Client: This site on a globin domain-containing protein from Rhabditida is a greasy stretch of helices bordered by acidic and basic side chains. How does a binder cover the hydrocarbon while accommodating the charges? I have a 90-residue minibinder to begin with.

Target sequence: ETNHFSFQVFDDVITTVEEKPADVSDACSRLTSVGKMHRTKVSGMDGSQFQQMEEPFLHMISEVLQDRYNDKAENLFRKFYQFCLKYILEGFNS

Starting binder: MKKKIEKFKKRWREARKKVIKELKSKIRKNRALYFAMIAMLVALDILIEEFEKEKLSEEEKEEELEKLEEYAEEAIEFILDFLEEEKEKQ

This is the structural model for those sequences.
């Protein structure tokens, strides 16, 4: 099962970090906007669905990294996802 | 302690910049892999920013900074090892 929503959503965050290294404030704004967009455009969605997508996200990463995926990498990707979730939910619930 | 934190942040920013440059030149066409490597770096940026916002004792700051230094070193090593392996496949 492919999570197109999560991967495409983060592409803009990655581009922003490439252009403005060490400044995550613009990424936060983009994530908040993503949350607002999903509230208005995705029928029947509630905020818990974003929380539920953490494990599918990690599964996708494990498929990309294959045998290089380990507990330390997983920990970092969980922290990345939780950061994104925090700001997506702020936008979704705004 | 403040001086030590700023020294770490400077080293991290320099290492991150070099790694991003190599990722752009060598694997940016592999969008999924590129995303994973950049996300790992962003996770470190996030951890460092949150560390600076926390109210911690001097002892707690030393402990957390040591953890951050280890995470940063491991992330850079992970990416550099991966880039070396991708070069061998080409």
């Amino acid at each position: 099962e492919t999570n197109h929503f999560s991967f495409q959503v983060f592409d803009d965050v990655i581009t922003t970090v490439e252009e403005k290294p060490a400044d995550v404030s613009d990424a936060c704004s983009r994530l908040t906007s993503v949350g607002k967009m999903h509230r208005t455009k995705v029928s029947g969605m509630d905020g818990s669905q974003f929380q539920q997508m953490e494990e599918p996200f990690l599964h996708m990463i494990s498929e990309v990294l294959q045998d290089r995926y380990n507990d330390k990498a997983e920990n970092l990707f969980r922290k990345f996802y939780q950061f994104c979730l925090k700001y997506i939910l702020e936008g979704f619930n705004s | 302690m403040k001086k030590k934190i700023e020294k770490f942040k400077k080293r991290w920013r320099e290492a991150r910049k070099k790694v991003i440059k190599e990722l752009k030149s060598k694997i940016r066409k592999n969008r999924a892999l590129y995303f994973a490597m950049i996300a790992m770096l962003v996770a470190l940026d996030i951890l460092i920013e949150e560390f600076e916002k926390e109210k911690l004792s001097e002892e707690e700051k030393e402990e957390e900074l040591e953890k951050l230094e280890e995470y940063a070193e491991e992330a850079i090593e992970f990416i550099l090892d991966f880039l070396e392996e991708e070069k061998e496949k080409q």

Consultant: Its second helix lies along the site, flanked by the first and third. The structures here are models, and every verdict on binding is a prediction computed from them, with nothing measured. Each mutant is compared with the reference, the best design so far.

Client: What does Phe35Tyr do in the binder's second helix?

Consultant: It is predicted to be deleterious. Phe35 nestles among target Phe7, Phe10, Ile14, Phe57, Ile61 and Phe80, whereas the mutant has no reliable placement. A hydroxyl may be costly in those oily surroundings.

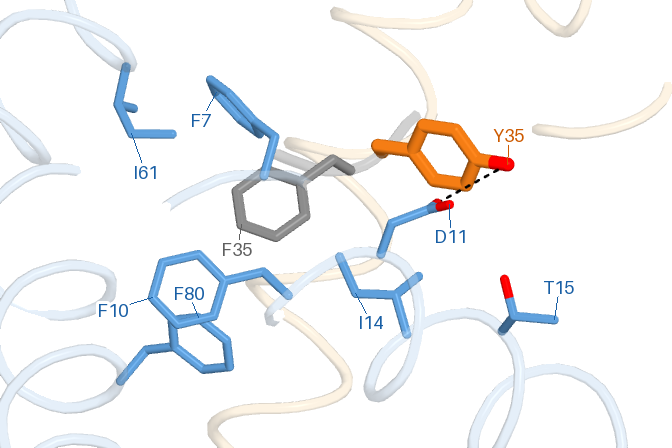
Phe35Tyr near target Phe7, Phe10, Ile14 and Ile61, with the old side chain gray, the new one orange and target residues blue. Here and below, any dashes link polar atoms that lie close in one sampled model; the description keeps to bonds found in a majority of the models.

Client: And Phe78His, in the third helix?

Consultant: The prediction is neutral. Phe78 rests against target Leu65 and Arg68. Histidine gives up Leu65 but hydrogen-bonds to the Arg68 backbone, perhaps an even trade.

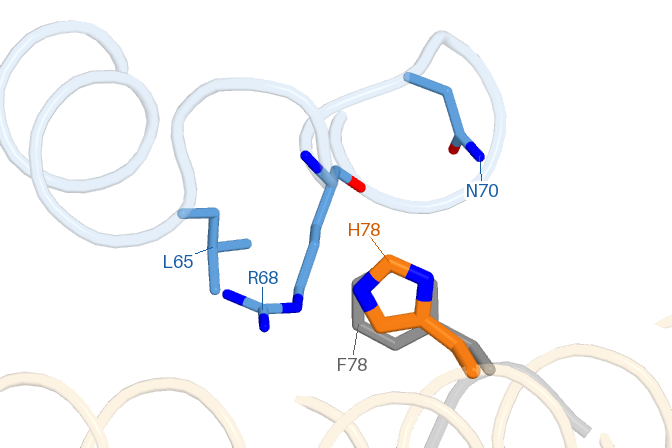
Phe78His beside target Leu65 and Arg68.

Client: What about Lys17Arg + Glu49His + Lys53Arg?

Consultant: That mutant outperforms in silico and becomes the reference. On the second helix, His49 packs against target Val24, which glutamate only grazed, and Arg53 gains a hydrogen bond to target Tyr87. Position 17, on the first helix, makes no lasting contact either way. The new contacts plausibly help, but their contributions cannot be separated.

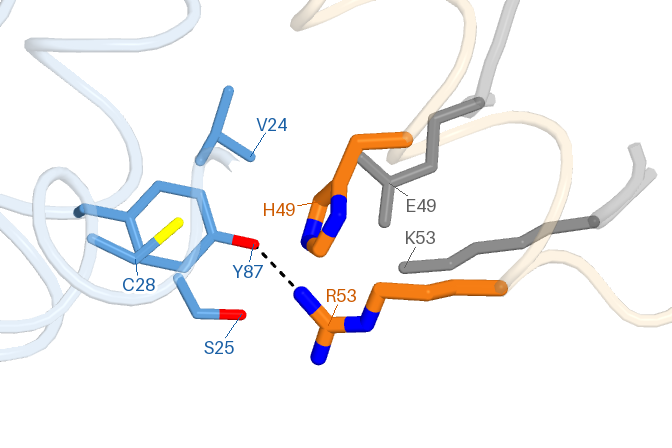
Glu49His and Lys53Arg near target Val24 and Tyr87.

Client: Arg16Met + Phe35Tyr + Lys89Arg, one in each helix?

Consultant: It comes out far behind in the prediction. In the reference, Arg16 touches target Pro21, Phe35 sits among hydrophobic side chains, and Lys89 lies near the like-charged target Arg68. The mutant's pose is too uncertain to show what replaces them.

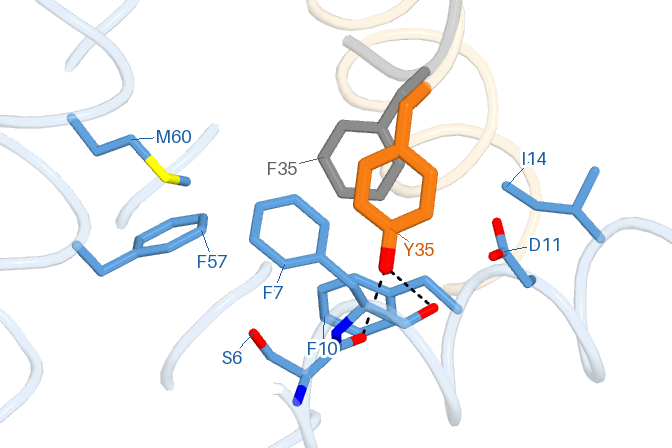
Phe35Tyr among target Phe7, Phe10, Asp11 and Ile14.

Client: How does Phe35Tyr + Ala39Ile + Glu86His compare?

Consultant: It is predicted to be neutral, so the reference stands. Tyr35 hydrogen-bonds to target Asp11, and Ile39 adds target Ile14 to alanine's contacts with Phe77 and Phe80. His86, on the third helix, forfeits a salt bridge to target Arg68. Gains and losses may cancel.

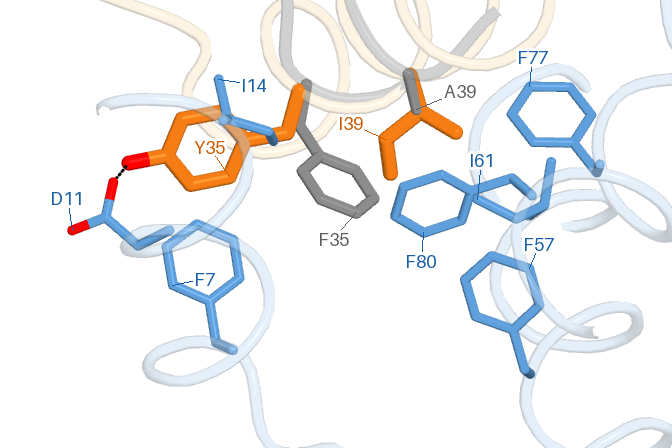
Phe35Tyr and Ala39Ile near target Asp11, Ile14, Phe77 and Phe80.

Client: And Phe35Tyr alone on this reference?

Consultant: It underperforms in silico. Tyrosine bonds to target Asp11 but leaves Phe10, Phe57 and Ile61, while binder Arg31 loses its salt bridge to Asp11. The hydrogen bond apparently does not repay those losses.

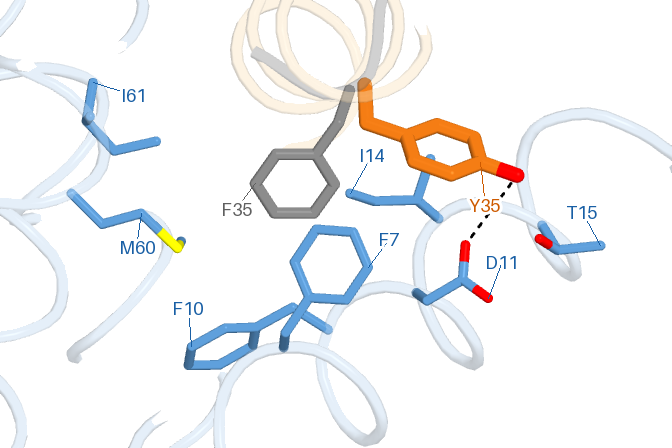
Phe35Tyr beside target Phe10, Asp11, Ile14 and Ile61.

Client: Glu50Asp + Glu74Asp + Phe78Tyr?

Consultant: This mutant comes out level in the prediction. Asp50, on the second helix, keeps the salt bridge to target Lys86, and Asp74, on the third, forms one with target Lys72. Tyr78, like histidine earlier, trades target Leu65 for a hydrogen bond to the Arg68 backbone.

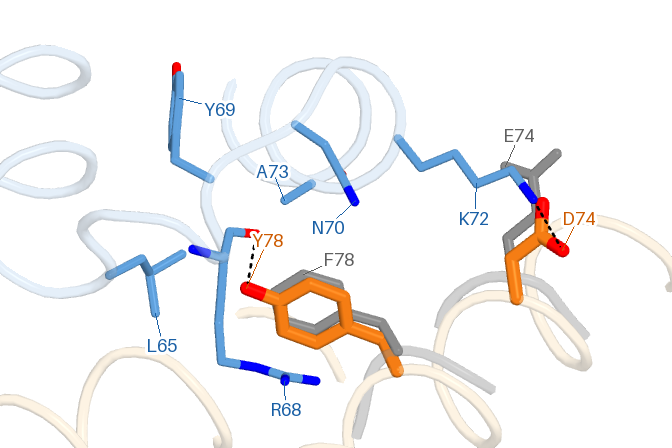
Phe78Tyr and Glu74Asp near target Leu65, Arg68 and Lys72.

Client: What about Leu33Lys, early in the second helix?

Consultant: It is predicted to be beneficial and is carried forward. Both residues lean on target Val64; lysine can presumably do so with its hydrocarbon stem while its charge stays in water. Binder Phe82 gains target Leu65, but other contacts disappear, so the cause is unclear.

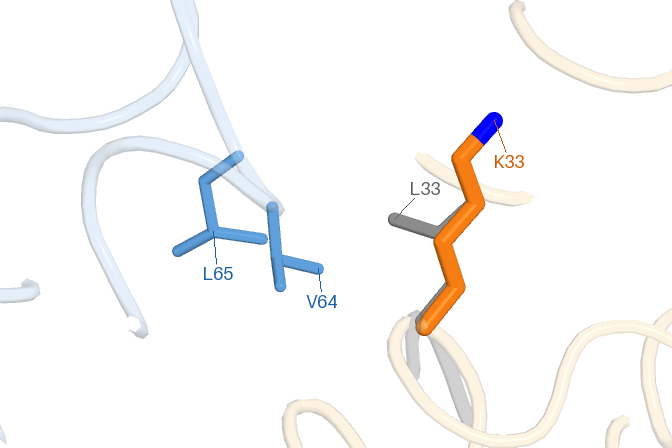
Leu33Lys beside target Val64 and Leu65.

Client: Phe35Pro + Leu44Phe, in the same helix?

Consultant: The pair comes out behind in the prediction. Pro35 touches only target Phe7, abandoning phenylalanine's hydrophobic cluster, and Phe44 barely reaches target Leu76, against which leucine packed. Proline also lacks the backbone hydrogen that normally secures a helix.

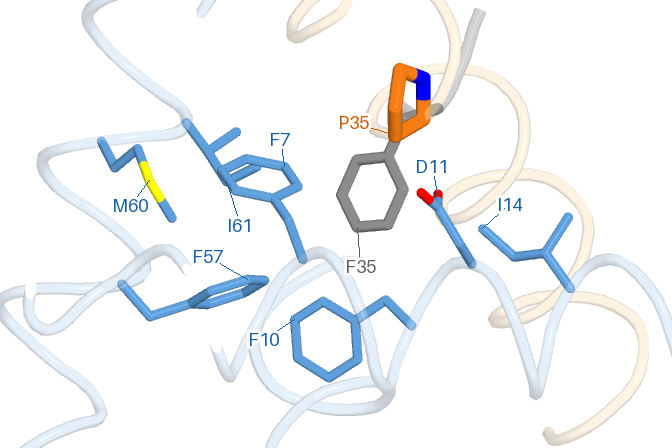
Phe35Pro near target Phe7, Phe10, Ile14 and Ile61.

Client: Arg16Met + Phe35Tyr + Arg53Tyr?

Consultant: It underperforms heavily in silico, with no trustworthy pose. Methionine cannot make Arg16's side-chain hydrogen bond to the target Val17 backbone, while Arg53 has no stable contact in this reference. Both mutants combining Met16 and Tyr35 fare very poorly, though neither isolates methionine.

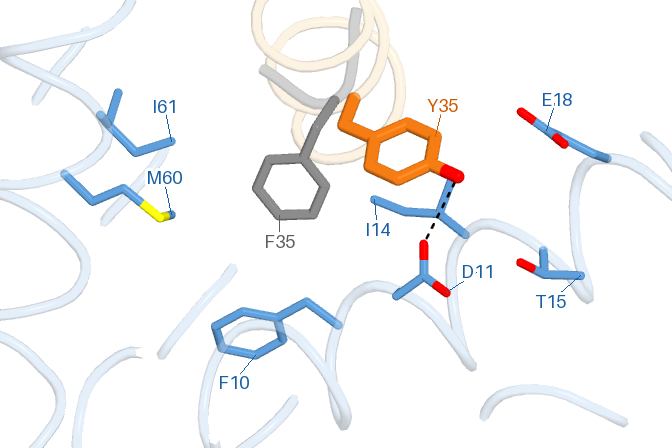
Phe35Tyr near target Phe10, Asp11, Ile14 and Ile61.

Client: How about Ile46Arg + Glu50Phe + Phe82Leu?

Consultant: That is predicted to be strongly deleterious, and the binder's placement is uncertain. In the reference, Ile46 meets target Phe80 and Phe83, Glu50 brushes Phe83, and Phe82, on the third helix, covers target Leu65 and Arg68. Putting a charge at the oily position 46 is one plausible cause.

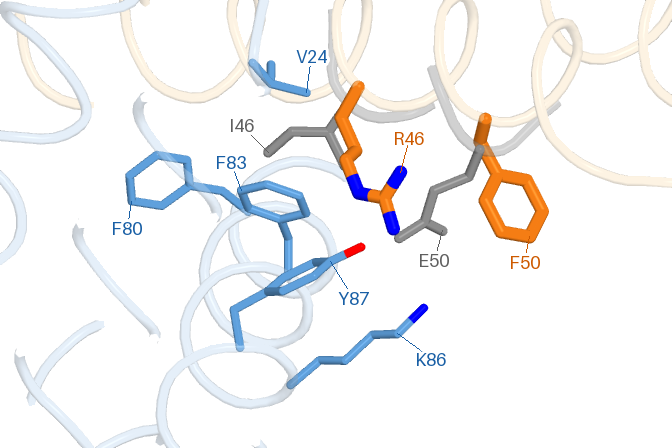
Ile46Arg and Glu50Phe near target Phe80, Phe83 and Lys86, with the mutant overlaid on the earlier design's pose.

Client: Lys33Glu + Val42Ile + Glu74Ala?

Consultant: The prediction puts it far behind. Glu33 still touches target Val64, and Ile42 adds target Val13 and Ile14 to valine's Val17 and Phe80. Ala74 loses the salt bridge to target Lys72. That loss, the charge reversal at 33 or crowding at 42 could each contribute.

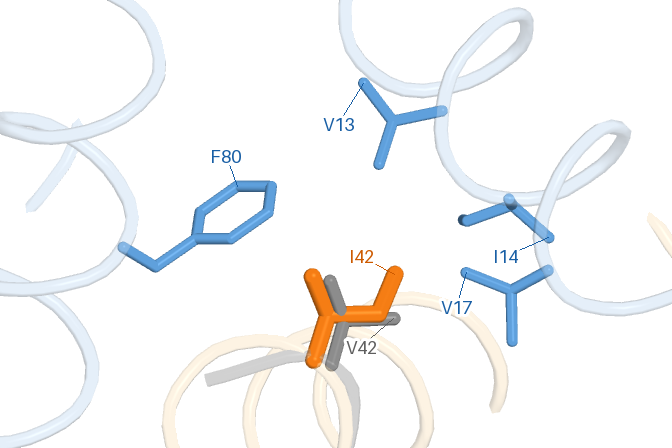
Val42Ile among target Val13, Ile14, Val17 and Phe80.

Client: And Val42Trp by itself, midway along the second helix?

Consultant: It underperforms in silico. Tryptophan keeps target Val17 and Phe80 and reaches Val13, Ala27 and Cys84, but binder Phe35 loses target Ile61. The bulky ring may disturb the helix's seating despite touching more.

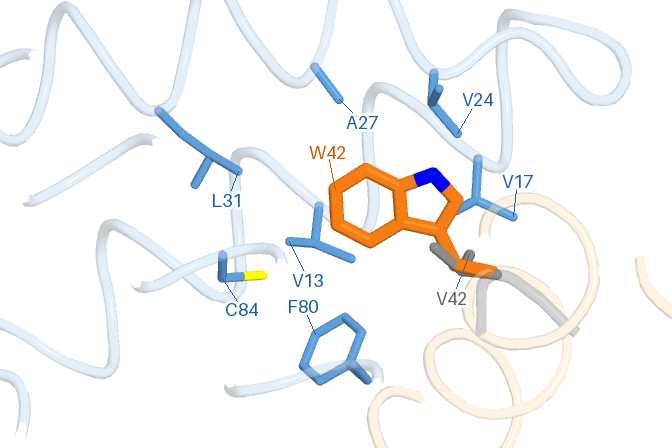
Val42Trp among target Val13, Val17, Ala27, Phe80 and Cys84.

Client: Ala36Glu + Phe78Tyr?

Consultant: A strongly deleterious effect is predicted. Ala36, on the second helix, touches target Phe77; glutamate extends to Val64 and Leu65 too, none of which can pair with its charge. Tyr78 again bonds to the target Arg68 backbone. It appeared in a neutral mutant earlier, so suspicion falls on burying the carboxylate.

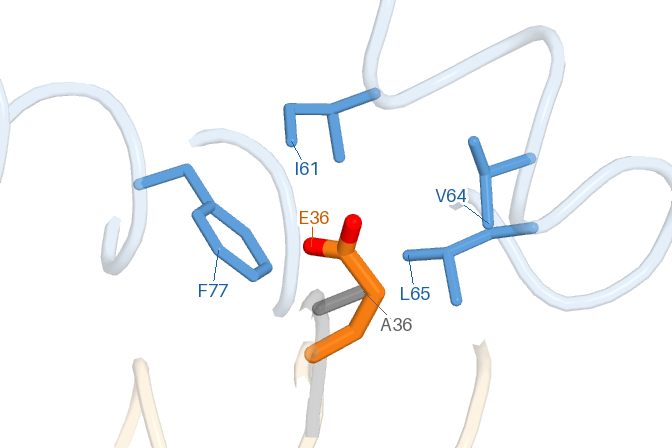
Ala36Glu near target Ile61, Val64, Leu65 and Phe77.

Client: What of Phe35Ile + Ala39Pro + Glu85Gln?

Consultant: It comes out far behind in the prediction. Ile35 only skims target Asp11 and Ile14, losing the ring's packing. Pro39 keeps target Phe77 and Phe80 and adds Ile14, but may distort the helix. On the third helix, Gln85 exchanges a salt bridge to target Arg68 for a hydrogen bond.

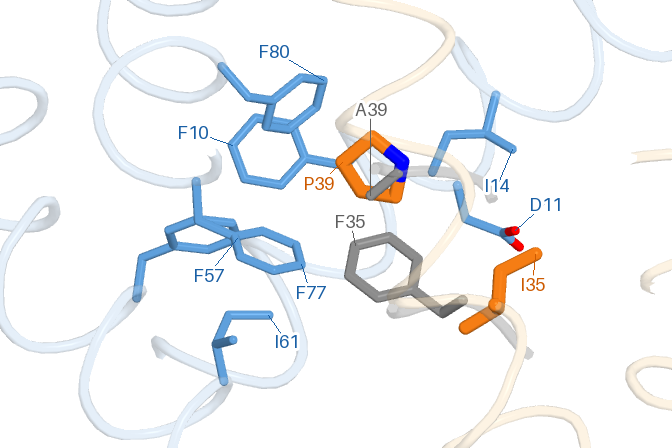
Phe35Ile and Ala39Pro near target Asp11, Ile14, Phe77 and Phe80.

Client: Glu50Pro, late in the second helix?

Consultant: It underperforms by a wide margin in silico. Glutamate grazes target Phe83 and proline grazes Tyr87, so little direct contact is at stake. Binder Ala43 and Leu44 both lose target Leu76, however, suggesting that proline bends or shifts the helix.

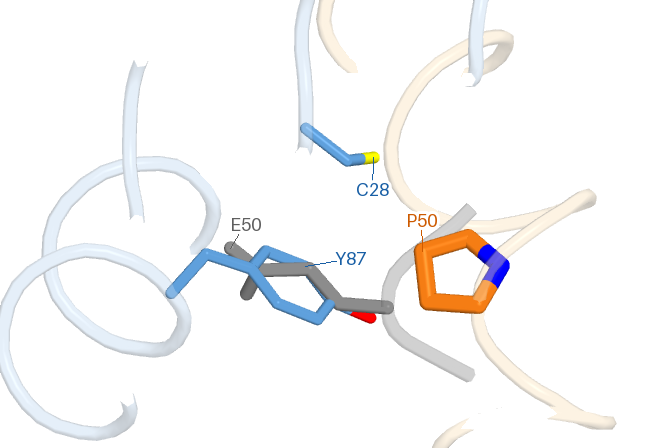
Glu50Pro near target Cys28 and Tyr87, with the old binder overlaid on the new pose.

Client: Ala36Ile + Glu52Asp?

Consultant: This mutant comes out ahead in the prediction and is the new reference. Ile36 keeps target Phe77 and adds Ile61, Val64 and Leu65, filling with hydrocarbon roughly the space where glutamate put a charge. Position 52, farther along the helix, has no persistent contact before or after, so isoleucine is the likelier contributor, though it is not isolated.

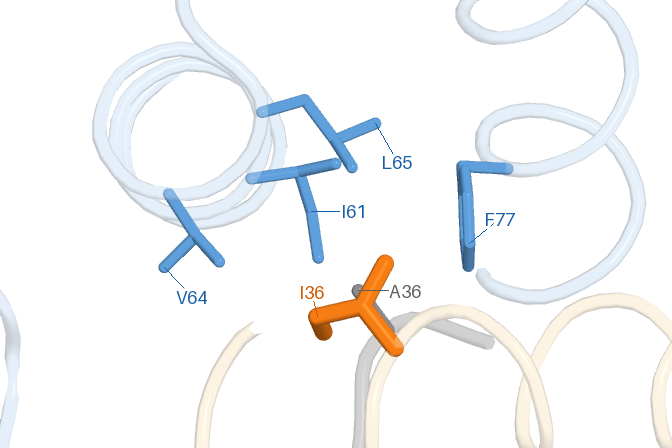
Ala36Ile among target Ile61, Val64, Leu65 and Phe77.

Client: Phe35Lys + Leu47Ala + Glu50Asp, all on the second helix?

Consultant: It is predicted to be beneficial and replaces the reference. With Ile36 present, Phe35 touches only target Asp11 and Ile14; lysine keeps both and adds a salt bridge to Asp11. Position 47 moves from target Lys79 to Phe83. Asp50 retains the salt bridge to target Lys86 and bonds to Tyr87 through backbone, although it approaches the like-charged Glu90. No one substitution can be credited.

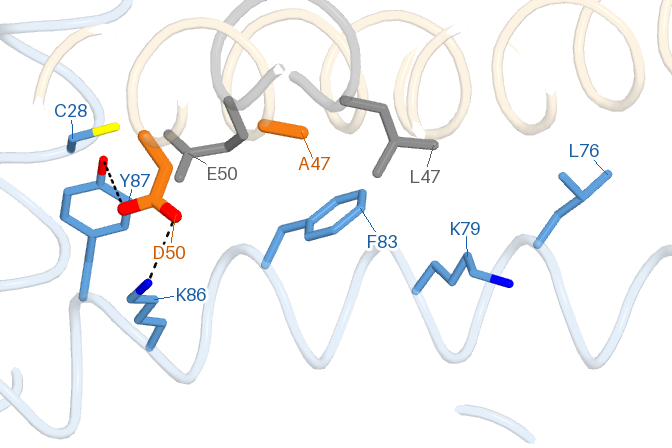
Glu50Asp and Leu47Ala near target Lys79, Phe83, Lys86 and Tyr87.

Client: Which design is best overall?

Consultant: That last mutant, which far outperforms the start in silico and has a confidently modelled interface. It carries Lys17Arg + Leu33Lys + Phe35Lys + Ala36Ile + Leu47Ala + Glu49His + Glu50Asp + Glu52Asp + Lys53Arg.

Final sequence: MKKKIEKFKKRWREARRKVIKELKSKIRKNRAKYKIMIAMLVALDIAIHDFDREKLSEEEKEEELEKLEEYAEEAIEFILDFLEEEKEKQ

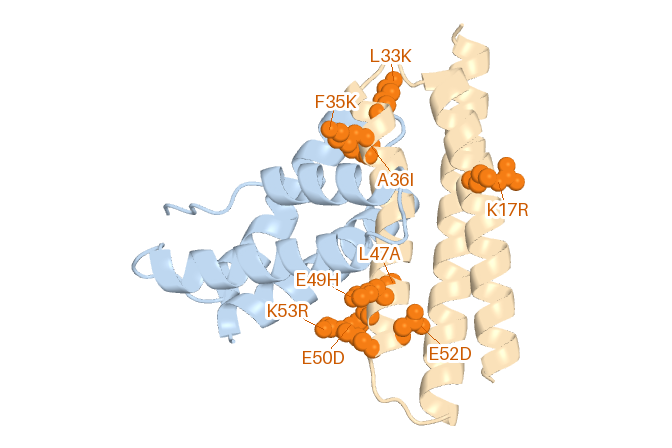
The final complex, with the target pale blue, the binder pale orange and side chains that differ from the start as orange spheres.

Client: So what does this target want from a binder?

Consultant: The predictions favor an unbroken second helix with small to medium hydrophobic side chains at its center. Binder Ile36 sits against target Ile61, Val64, Leu65 and Phe77, while binder Ala39, Met40, Val42, Ala43 and Ile46 cover target Ile14, Val17, Leu76, Phe77, Phe80 and Phe83.

Around that core they favor polar partners: binder Arg16 for the target backbone at Val17 and Glu18, His49, Asp50 and Arg53 for the target patch around Val24, Lys86, Tyr87 and Glu90, and third-helix acids for target Arg68. Lysine suits binder position 33, and position 78 tolerates polar rings. Position 35 depends on context: phenylalanine beats tyrosine alone while it reaches the hydrophobic cluster, but lysine paired with target Asp11 fits the design containing Ile36.

They disfavor proline in this helix, tryptophan at 42 and, on evidence from combined substitutions only, charge at 36 or 46 and methionine at 16.